# Editing a minibinder against a Chromobacterium phasin

The target is a phasin domain-containing protein from Chromobacterium, possibly just one domain of it: MPQWHNRGSDLTISETIMSKILESNSSSDNATNTILKLFQASLNATERLAKLQVKMSKEVIDYHAAVINEFSSSPNSHDSFSKIGELSSDAVNKVFSHSKDVYDIFSESQNEMSKLLGKASSPMMHD

The starting design is a 69-residue minibinder: SSAAEDVLRNVKEAKRRLEELERNPGPDPELIRKFFRALIRLLRAIARLYRAMMRRLFGDDDDDDDDDD

In silico complex, binder last:
């Protein structure tokens, strides 16, 4: 009775085919999940940059307020001119210290996005 | 409040909308539309910040506040 023997084999083949279709759909769901994670990474980076810009804006406002206060207290004095020079040097140093933060934000975001795109493109083949 | 604070507000709103999408993974067109609307508002805020920074750095004589283009 080879007929019903083949029937059992046909059911197993159908189950294998359905399994492969579900794996293919899982790859499509993985792509959707990757897109959402890319948006999240982009929004996180944008938020970090916006926070840094707000902080720098406050530092610039504080610098201008300090210069105005020093000039109003002792206009055109030698001591006031020297103090304004110190305030300006401090402001420049703060700006340079933030350059590392900007680089870190961009570097970390690019690294995260590259990992996400590499996983989505070729999970087994590309390293 | 500065243009940078406006960007920060809009990025927080966009993140909130994205979290709603992640909690409701089905394709809800209303949630998707709200998320992309928040993204458009964020992009407009970034464009305003960029123009404000360029005016301060270079002092362009083109006083063009055109959101119309």
């Amino acid at each position: 009775m080879p007929q019903w023997h083949n029937r059992g084999s046909d059911l197993t083949i159908s189950e294998t085919i359905m399994s492969k279709i579900l794996e293919s759909n899982s790859s499509s769901d993985n792509a959707t999940n990757t897109i959402l994670k890319l948006f999240q990474a982009s929004l996180n980076a944008t938020e970090r940059l916006a926070k840094l810009q707000v902080k720098m804006s406050k530092e610039v406002i504080d610098y201008h307020a300090a210069v105005i206060n020093e000039f109003s207290s002792s206009p055109n004095s030698h001591d006031s001119f020297s103090k304004i020079g110190e305030l300006s040097s401090d402001a420049v140093n703060k700006v340079f210290s933030h350059s590392k933060d900007v680089y870190d934000i961009f570097s970390e975001s690019q690294n995260e996005m590259s990992k996400l795109l590499g996983k989505a493109s070729s999970p087994m083949m590309h390293d | 409040s500065s243009a940078a604070e406006d960007v920060l507000r809009n990025v927080k709103e966009a993140k909130r909308r994205l979290e709603e999408l992640e909690r409701n993974p089905g394709p809800d067109p209303e949630l998707i539309r709200k998320f992309f609307r928040a993204l458009i508002r964020l992009l407009r805020a970034i464009a305003r910040l960029y123009r404000a920074m360029m005016r301060r750095l270079f002092g362009d004589d083109d006083d063009d506040d055109d959101d119309d283009d």

The site is helical. On the target, hydrophobic L36, F39, L43 and A50 lie among polar Q40, N44, T46 and Q53 and charged E47 and K51. Helix 1 of the binder runs along this stretch from A4 to L18, while helix 2 meets target F39 and T46.

All structures and binding effects described here are predictions, and none come from measurements. Each variant is made from the incumbent, the best design so far, and is compared with it.

## Around target E47 and F39

The first variant combines K12R and M53N, and computed binding goes up. In helix 1, K12 only grazes target E47, whereas R12 forms a salt bridge with it, despite lying near the like charge of target K51. In helix 2, M53 has no lasting partner, while N53 hydrogen-bonds to target Q53. Binder F36 loses its contact with target F39. Either new polar link could explain the gain, and both edits pass into the new incumbent.

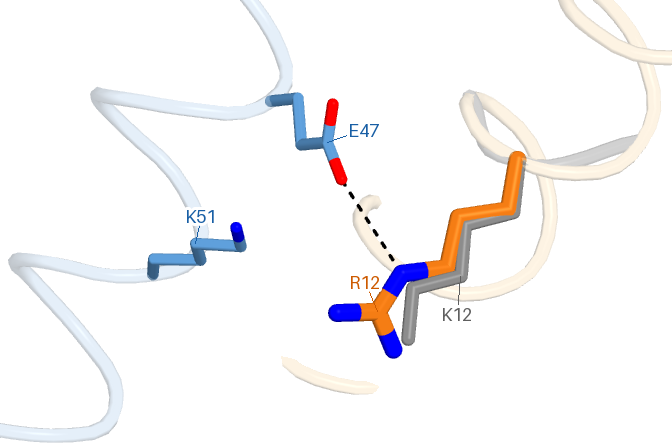
K12R beside target E47 and K51, with the old binder laid onto the new pose; close-ups show the old side chain in gray, the new one in orange and target residues in blue. Here and below, any dashes link polar atoms that lie close in one sampled model; a bond that most other predictions lack is treated as absent in the text.

K15L with L18F is expected to hurt badly. In the incumbent's helix 1, K15 lies against target L43, hydrogen-bonds to target N44 and pairs with target E47, while L18 nestles among target F39, Q40 and L43. The variant cannot be placed reliably, so its contacts are unknown. Leucine cannot make lysine's polar bonds, and phenylalanine may be too bulky, but the two effects cannot be separated.

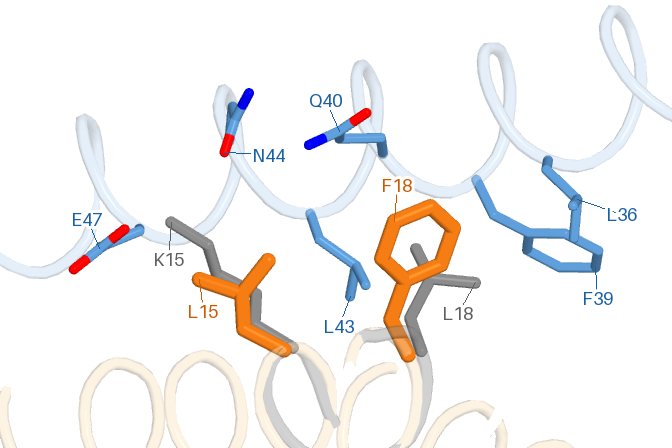
L18F and K15L laid onto the earlier pose, near target F39, Q40, L43, N44 and E47.

With V7A and V11E, also in helix 1, computed binding goes down sharply. Binder V7 rests on target A50, and V11 on target L43, T46 and E47. No dependable pose emerges for the variant. Alanine offers less packing surface, and glutamate would bring a negative charge into a partly covered spot beside target E47. Either could contribute.

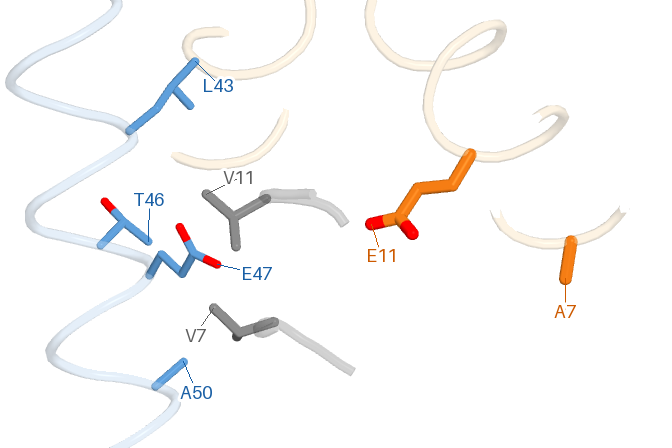
V11E and V7A laid onto the earlier pose, with target L43, T46, E47 and A50.

F36A, alone, is predicted to be damaging. This helix 2 phenylalanine touches target M18 in the incumbent, and the alanine variant's position is uncertain. The ring probably supplies hydrophobic surface that a methyl group cannot replace.

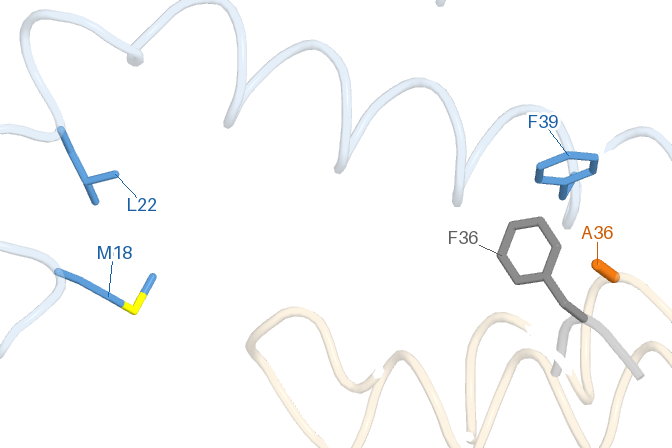
F36A with target M18, L22 and F39.

Computed binding goes far down with K15D, which yields no trustworthy pose. Aspartate is much shorter than the lysine that reaches target L43, N44 and E47, and it carries the same charge as that glutamate. The likely cause is an attraction turned into a repulsion, along with lost reach.

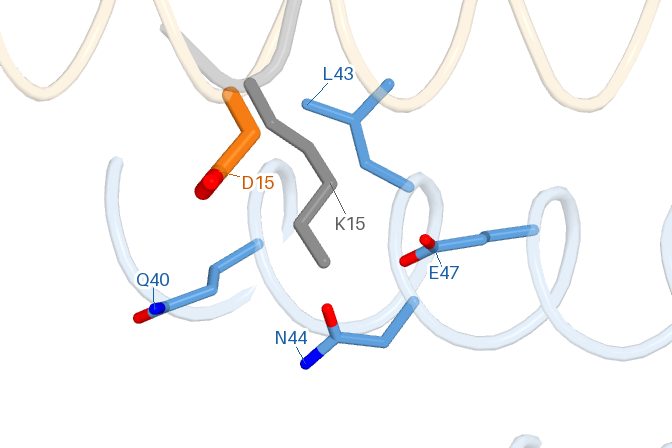
K15D laid onto the earlier pose, facing target Q40, L43, N44 and E47.

## The end of helix 1 and the face of helix 2

E22L is predicted to be strongly advantageous. Near the end of helix 1, E22 merely brushes target L36 and Q40, whereas L22 packs against target L36. Leucine plausibly suits this hydrophobic neighbour better than a carboxylate, which prefers water.

The binder also shifts. Its L8 gains contact with target V54, K15 with target E47, and loop residue P27 with target T32. Meanwhile binder A4, V7 and V11 leave target Q53, A50 and L43, respectively. The benefit may therefore reflect the whole new fit. This variant becomes the incumbent.

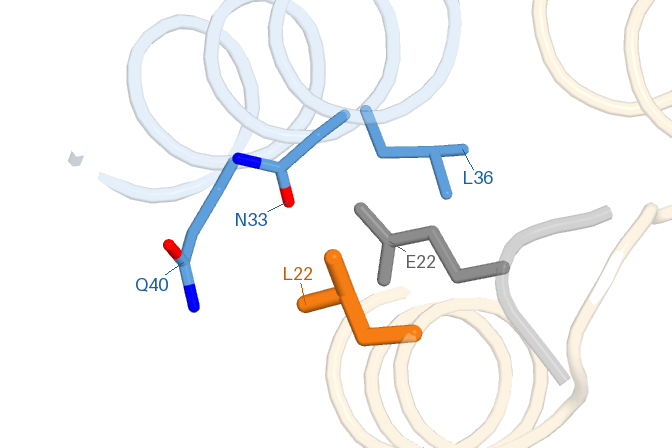
E22L among target N33, L36 and Q40.

The helix 2 pair L39N and R56Q is expected to hurt. Binder L39 packs against target S42 and L43. N39 keeps the latter contact and hydrogen-bonds to target S42 and T46. Q56 retains the backbone hydrogen bond that R56 makes to target H64, but loses the packing on target V60, and several other contacts rearrange. The new hydrogen bonds may not repay the cost of taking an amide out of water, though the edit at 56 could also be responsible.

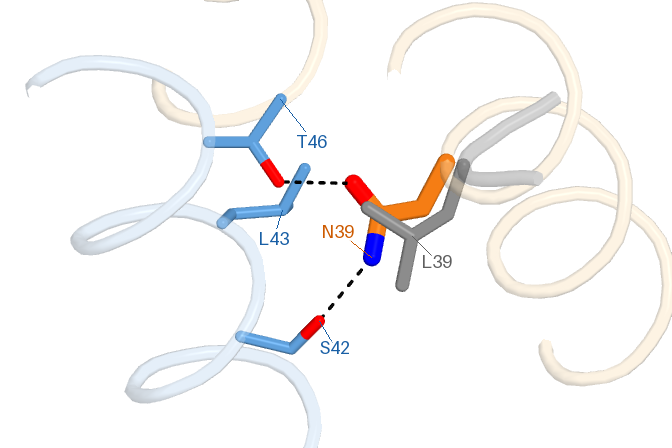
L39N next to target S42, L43 and T46.

L22K together with N53M sends computed binding steeply down. K22 still lies on target L36, but brings a charge to it. Binder N53, which in this incumbent packs on target M56 and S57 and hydrogen-bonds to the serine, gives way to a methionine that hardly reaches target Q53. The pose shifts, reversing the contact changes that accompanied E22L. That suggests leucine 22 helps set the pose, although the lost hydrogen bond may matter too.

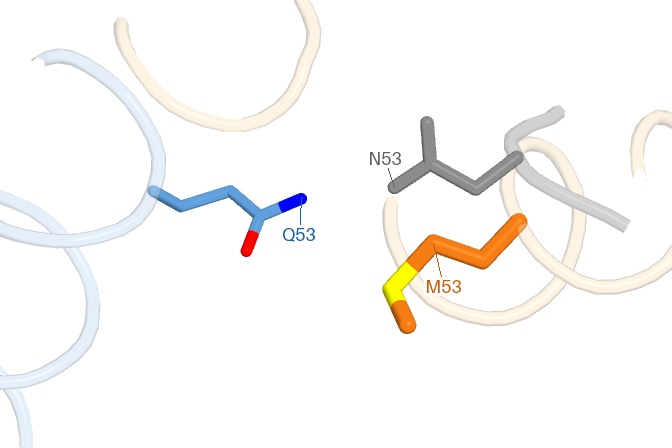
N53M by target Q53, with the old binder laid onto the new pose.

The combination of L18M and M54Q is predicted to be highly damaging. M18 touches the same target residues as L18, namely L36, F39, Q40 and L43. In helix 2, Q54 loses the contact that M54 has with target V95, and binder N53 comes off target M56. The visible losses are around position 54, but flexible methionine may also fill the space at 18 less well than leucine.

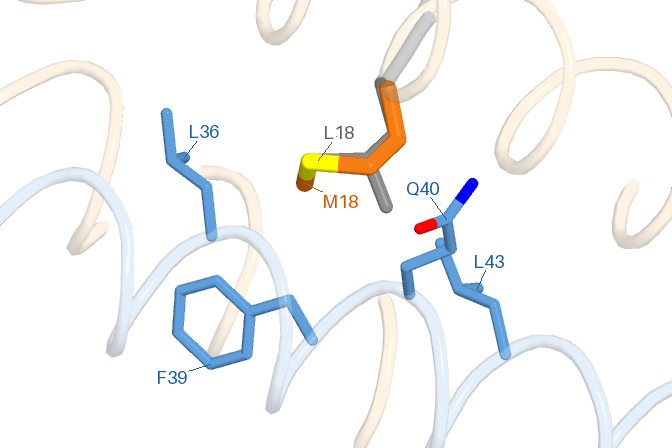
L18M surrounded by target L36, F39, Q40 and L43.

## The charged patch and the outlying contacts

With K15R, computed binding goes down. Arginine preserves the packing on target L43 and E47 and the salt bridge to the glutamate, but lacks the hydrogen bond to target N44. Positive charge alone seems insufficient here: lysine's compact tip appears better placed to serve both polar partners.

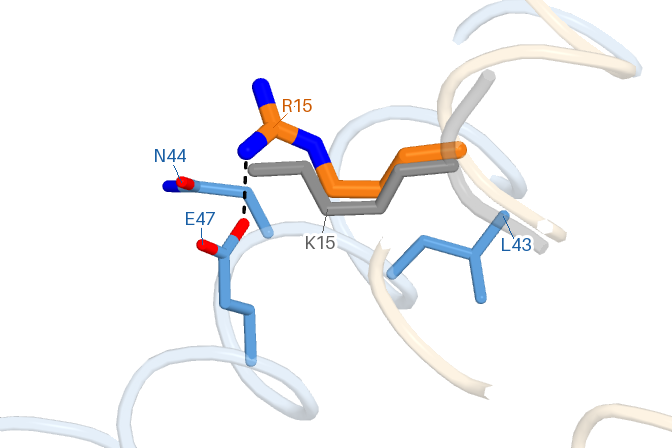
K15R with target L43, N44 and E47.

R12D is expected to hurt a great deal. Binder R12 both packs and pairs with target E47, while D12 keeps no stable contact with the target. Binder E5 and R56 also lose their packing on target V54 and V60, though helix 2 gains contacts with target L11 and M18. Aspartate removes the like-charge pairing with target K51, so the outcome suggests that the link to target E47 matters more.

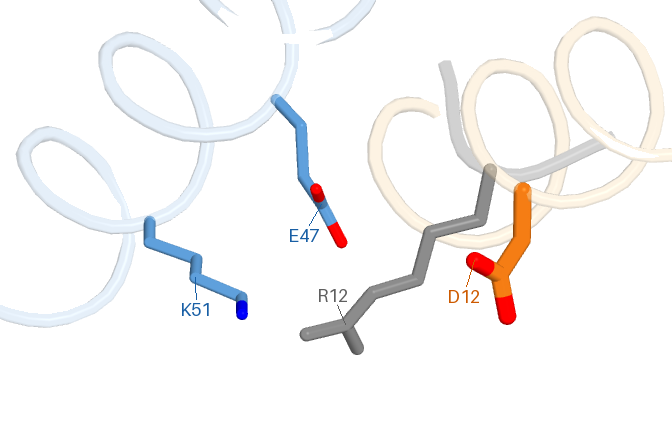
R12D near target E47 and K51.

A4V with I32V is predicted to be very damaging. At the start of helix 1, V4 keeps alanine's contact with target V54 and adds target Q53. Early in helix 2, V32 keeps isoleucine's contact with target F39 and adds target L22. Elsewhere, binder F36 and I40 gain contacts, while E5 leaves target V54, L49 leaves target Q53, and Y50 loses a backbone hydrogen bond to that glutamine. These mixed changes do not clearly explain so large a drop.

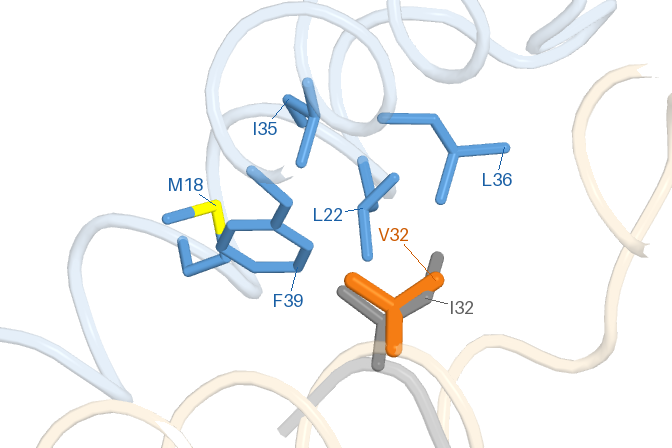
I32V among target M18, L22, I35, L36 and F39.

M54A brings computed binding down. Alanine no longer reaches target V95 as methionine does. Binder R56 also loses its backbone hydrogen bond to target H64, although binder F36 picks up target M18 and binder N53 bonds to target Q53. Like the M54Q variant, this points to some value in contact with target V95.

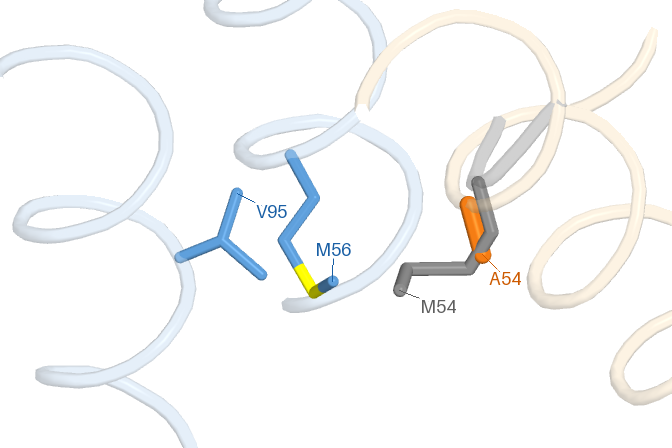
M54A beside target M56 and V95.

Together, A4L and L8I are expected to hurt severely. Binder A4 sits against target V54, and L8 spans target A50, K51 and V54. The variant's placement is too uncertain to read. Leucine may crowd position 4, while isoleucine branches nearer the backbone and could fit position 8 less well.

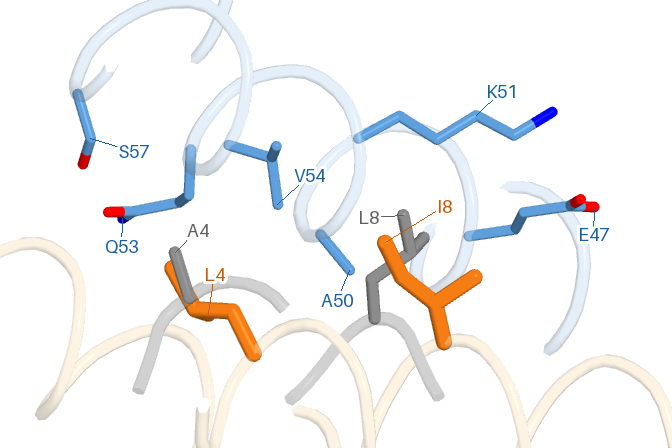
L8I and A4L with target A50, K51, Q53 and V54.

## The helical hairpin and the patch around target V95

For P29A with L42W, computed binding goes down by a wide margin, and no convincing pose is found. Both lie in helix 2, where P29 has no consistent target contact and L42 only skims target T46. Tryptophan may be too large, or removing proline may alter the start of the helix, but such sparse contacts leave the cause open.

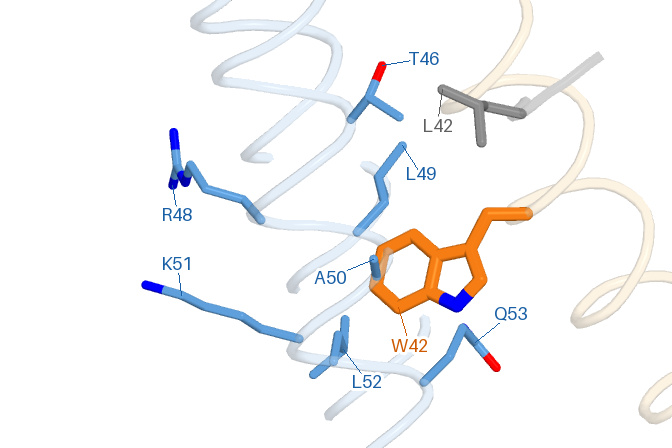
L42W laid onto the earlier pose, near target T46, L49, A50 and Q53.

L18Q is predicted to be severely damaging. Binder L18 sits among target L36, F39, Q40 and L43, and the glutamine variant finds no reliable pose. An amide is probably a poor match for this mostly hydrophobic pocket. Because the edit comes alone, it ties the loss to position 18.

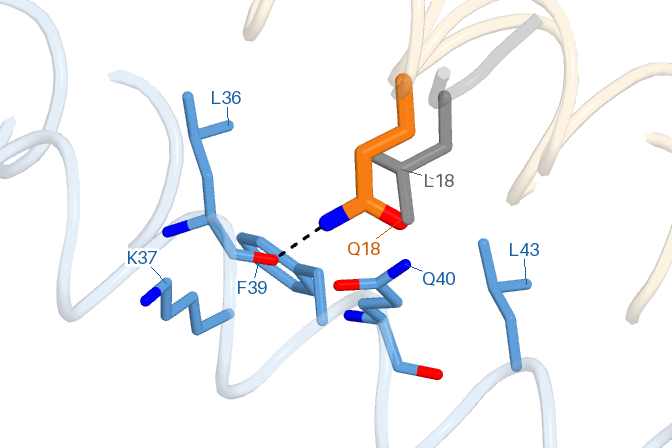
L18Q with target L36, K37, F39, Q40 and L43.

F36G and L57N in combination are expected to hurt greatly. In this incumbent, binder F36 lies on target F39, and L57, near the far end of helix 2, meets target V60, Y63, A91 and V95. The variant's pose is unresolved. Glycine removes the ring and tends to weaken helices, while asparagine offers a polar group to a hydrophobic patch. F36A already implicates position 36, but the share due to 57 is unknown.

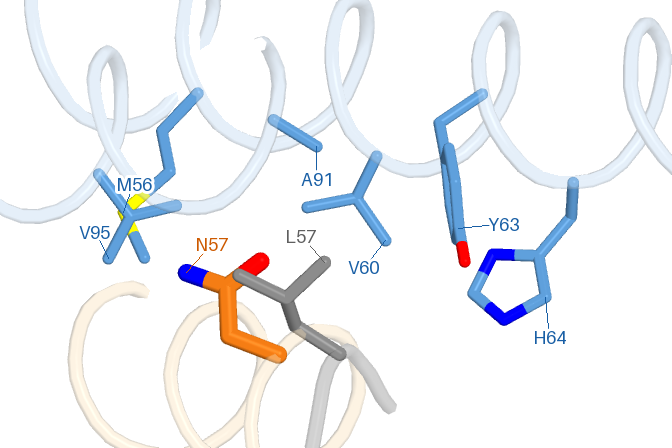
L57N laid onto the earlier pose, with target V60, Y63, A91 and V95.

F58L is predicted to be advantageous. At the end of helix 2, F58 packs against target V92, whereas L58 settles on target V95. Binder Y50 gains target V102, and binder A4 and N53 gain contacts with target Q53. In exchange, contacts from binder N53, R56 and L57 to target S57, H64 and Y63 are lost. The smaller hydrophobic side chain may let the helix seat better. This variant is the new incumbent.

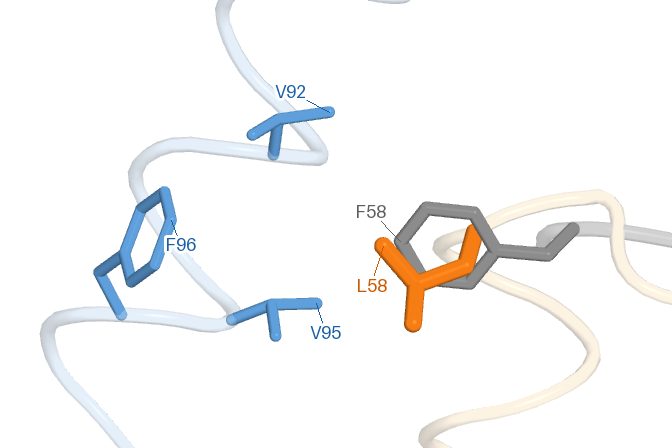
F58L with target V92, V95 and F96.

With L43Q and M54T, computed binding goes up. Midway along helix 2, binder L43 simply rests on target T46, while Q43 hydrogen-bonds to the hydroxyl-bearing target residues S42 and T46. T54 gives up methionine's contact with target M56 but holds on to target V95, which alanine and glutamine did not. Binder L39 comes off target S42.

The L39N variant bonds to the same serine and threonine with the opposite predicted outcome, so the amide's position may matter, though neither edit is tested alone. Both L43Q and M54T are kept.

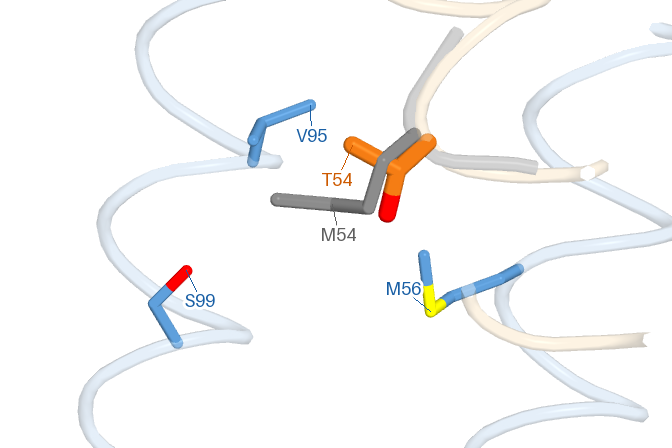
M54T near target M56, V95 and S99.

## What this target wants from a binder

The best design overall carries K12R, E22L, L43Q, M53N, M54T and F58L. Its interface is modelled with confidence, and its computed binding is far above that of the start.

Its sequence is: SSAAEDVLRNVREAKRRLEELLRNPGPDPELIRKFFRALIRLQRAIARLYRANTRRLLGDDDDDDDDDD

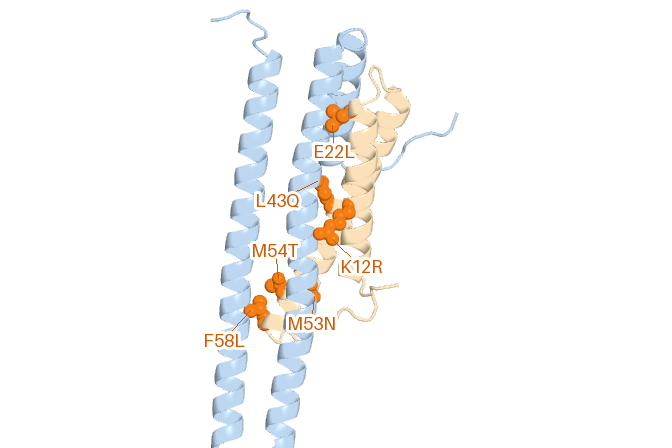
The final complex, with the target in pale blue, the binder in pale orange and the side chains that differ from the start as orange spheres.

On helix 1, the predictions favor positive charge facing target E47: arginine at 12, and lysine at 15, where it also bonds to target N44. They favor leucine at 18 and 22 against the hydrophobic surface around target L36 and F39. Binder A4, L8 and V11 are best left alone, though that evidence comes from paired edits.

On helix 2, they favor keeping phenylalanine at 36, near target M18 and F39, and using leucine at 58, by target V92 and V95. Paired edits also support leucine at 57 and a side chain at 54 that reaches target V95, such as threonine. They likewise support amides facing polar partners: glutamine at 43 for target S42 and T46, and asparagine at 53 for target Q53 and S57.

The predictions argue against negative charge facing target E47, a polar side chain at 18, and trimming 36 or 54 to alanine. Even conservative swaps call for care, since K15R keeps the charge and the salt bridge yet is still expected to hurt.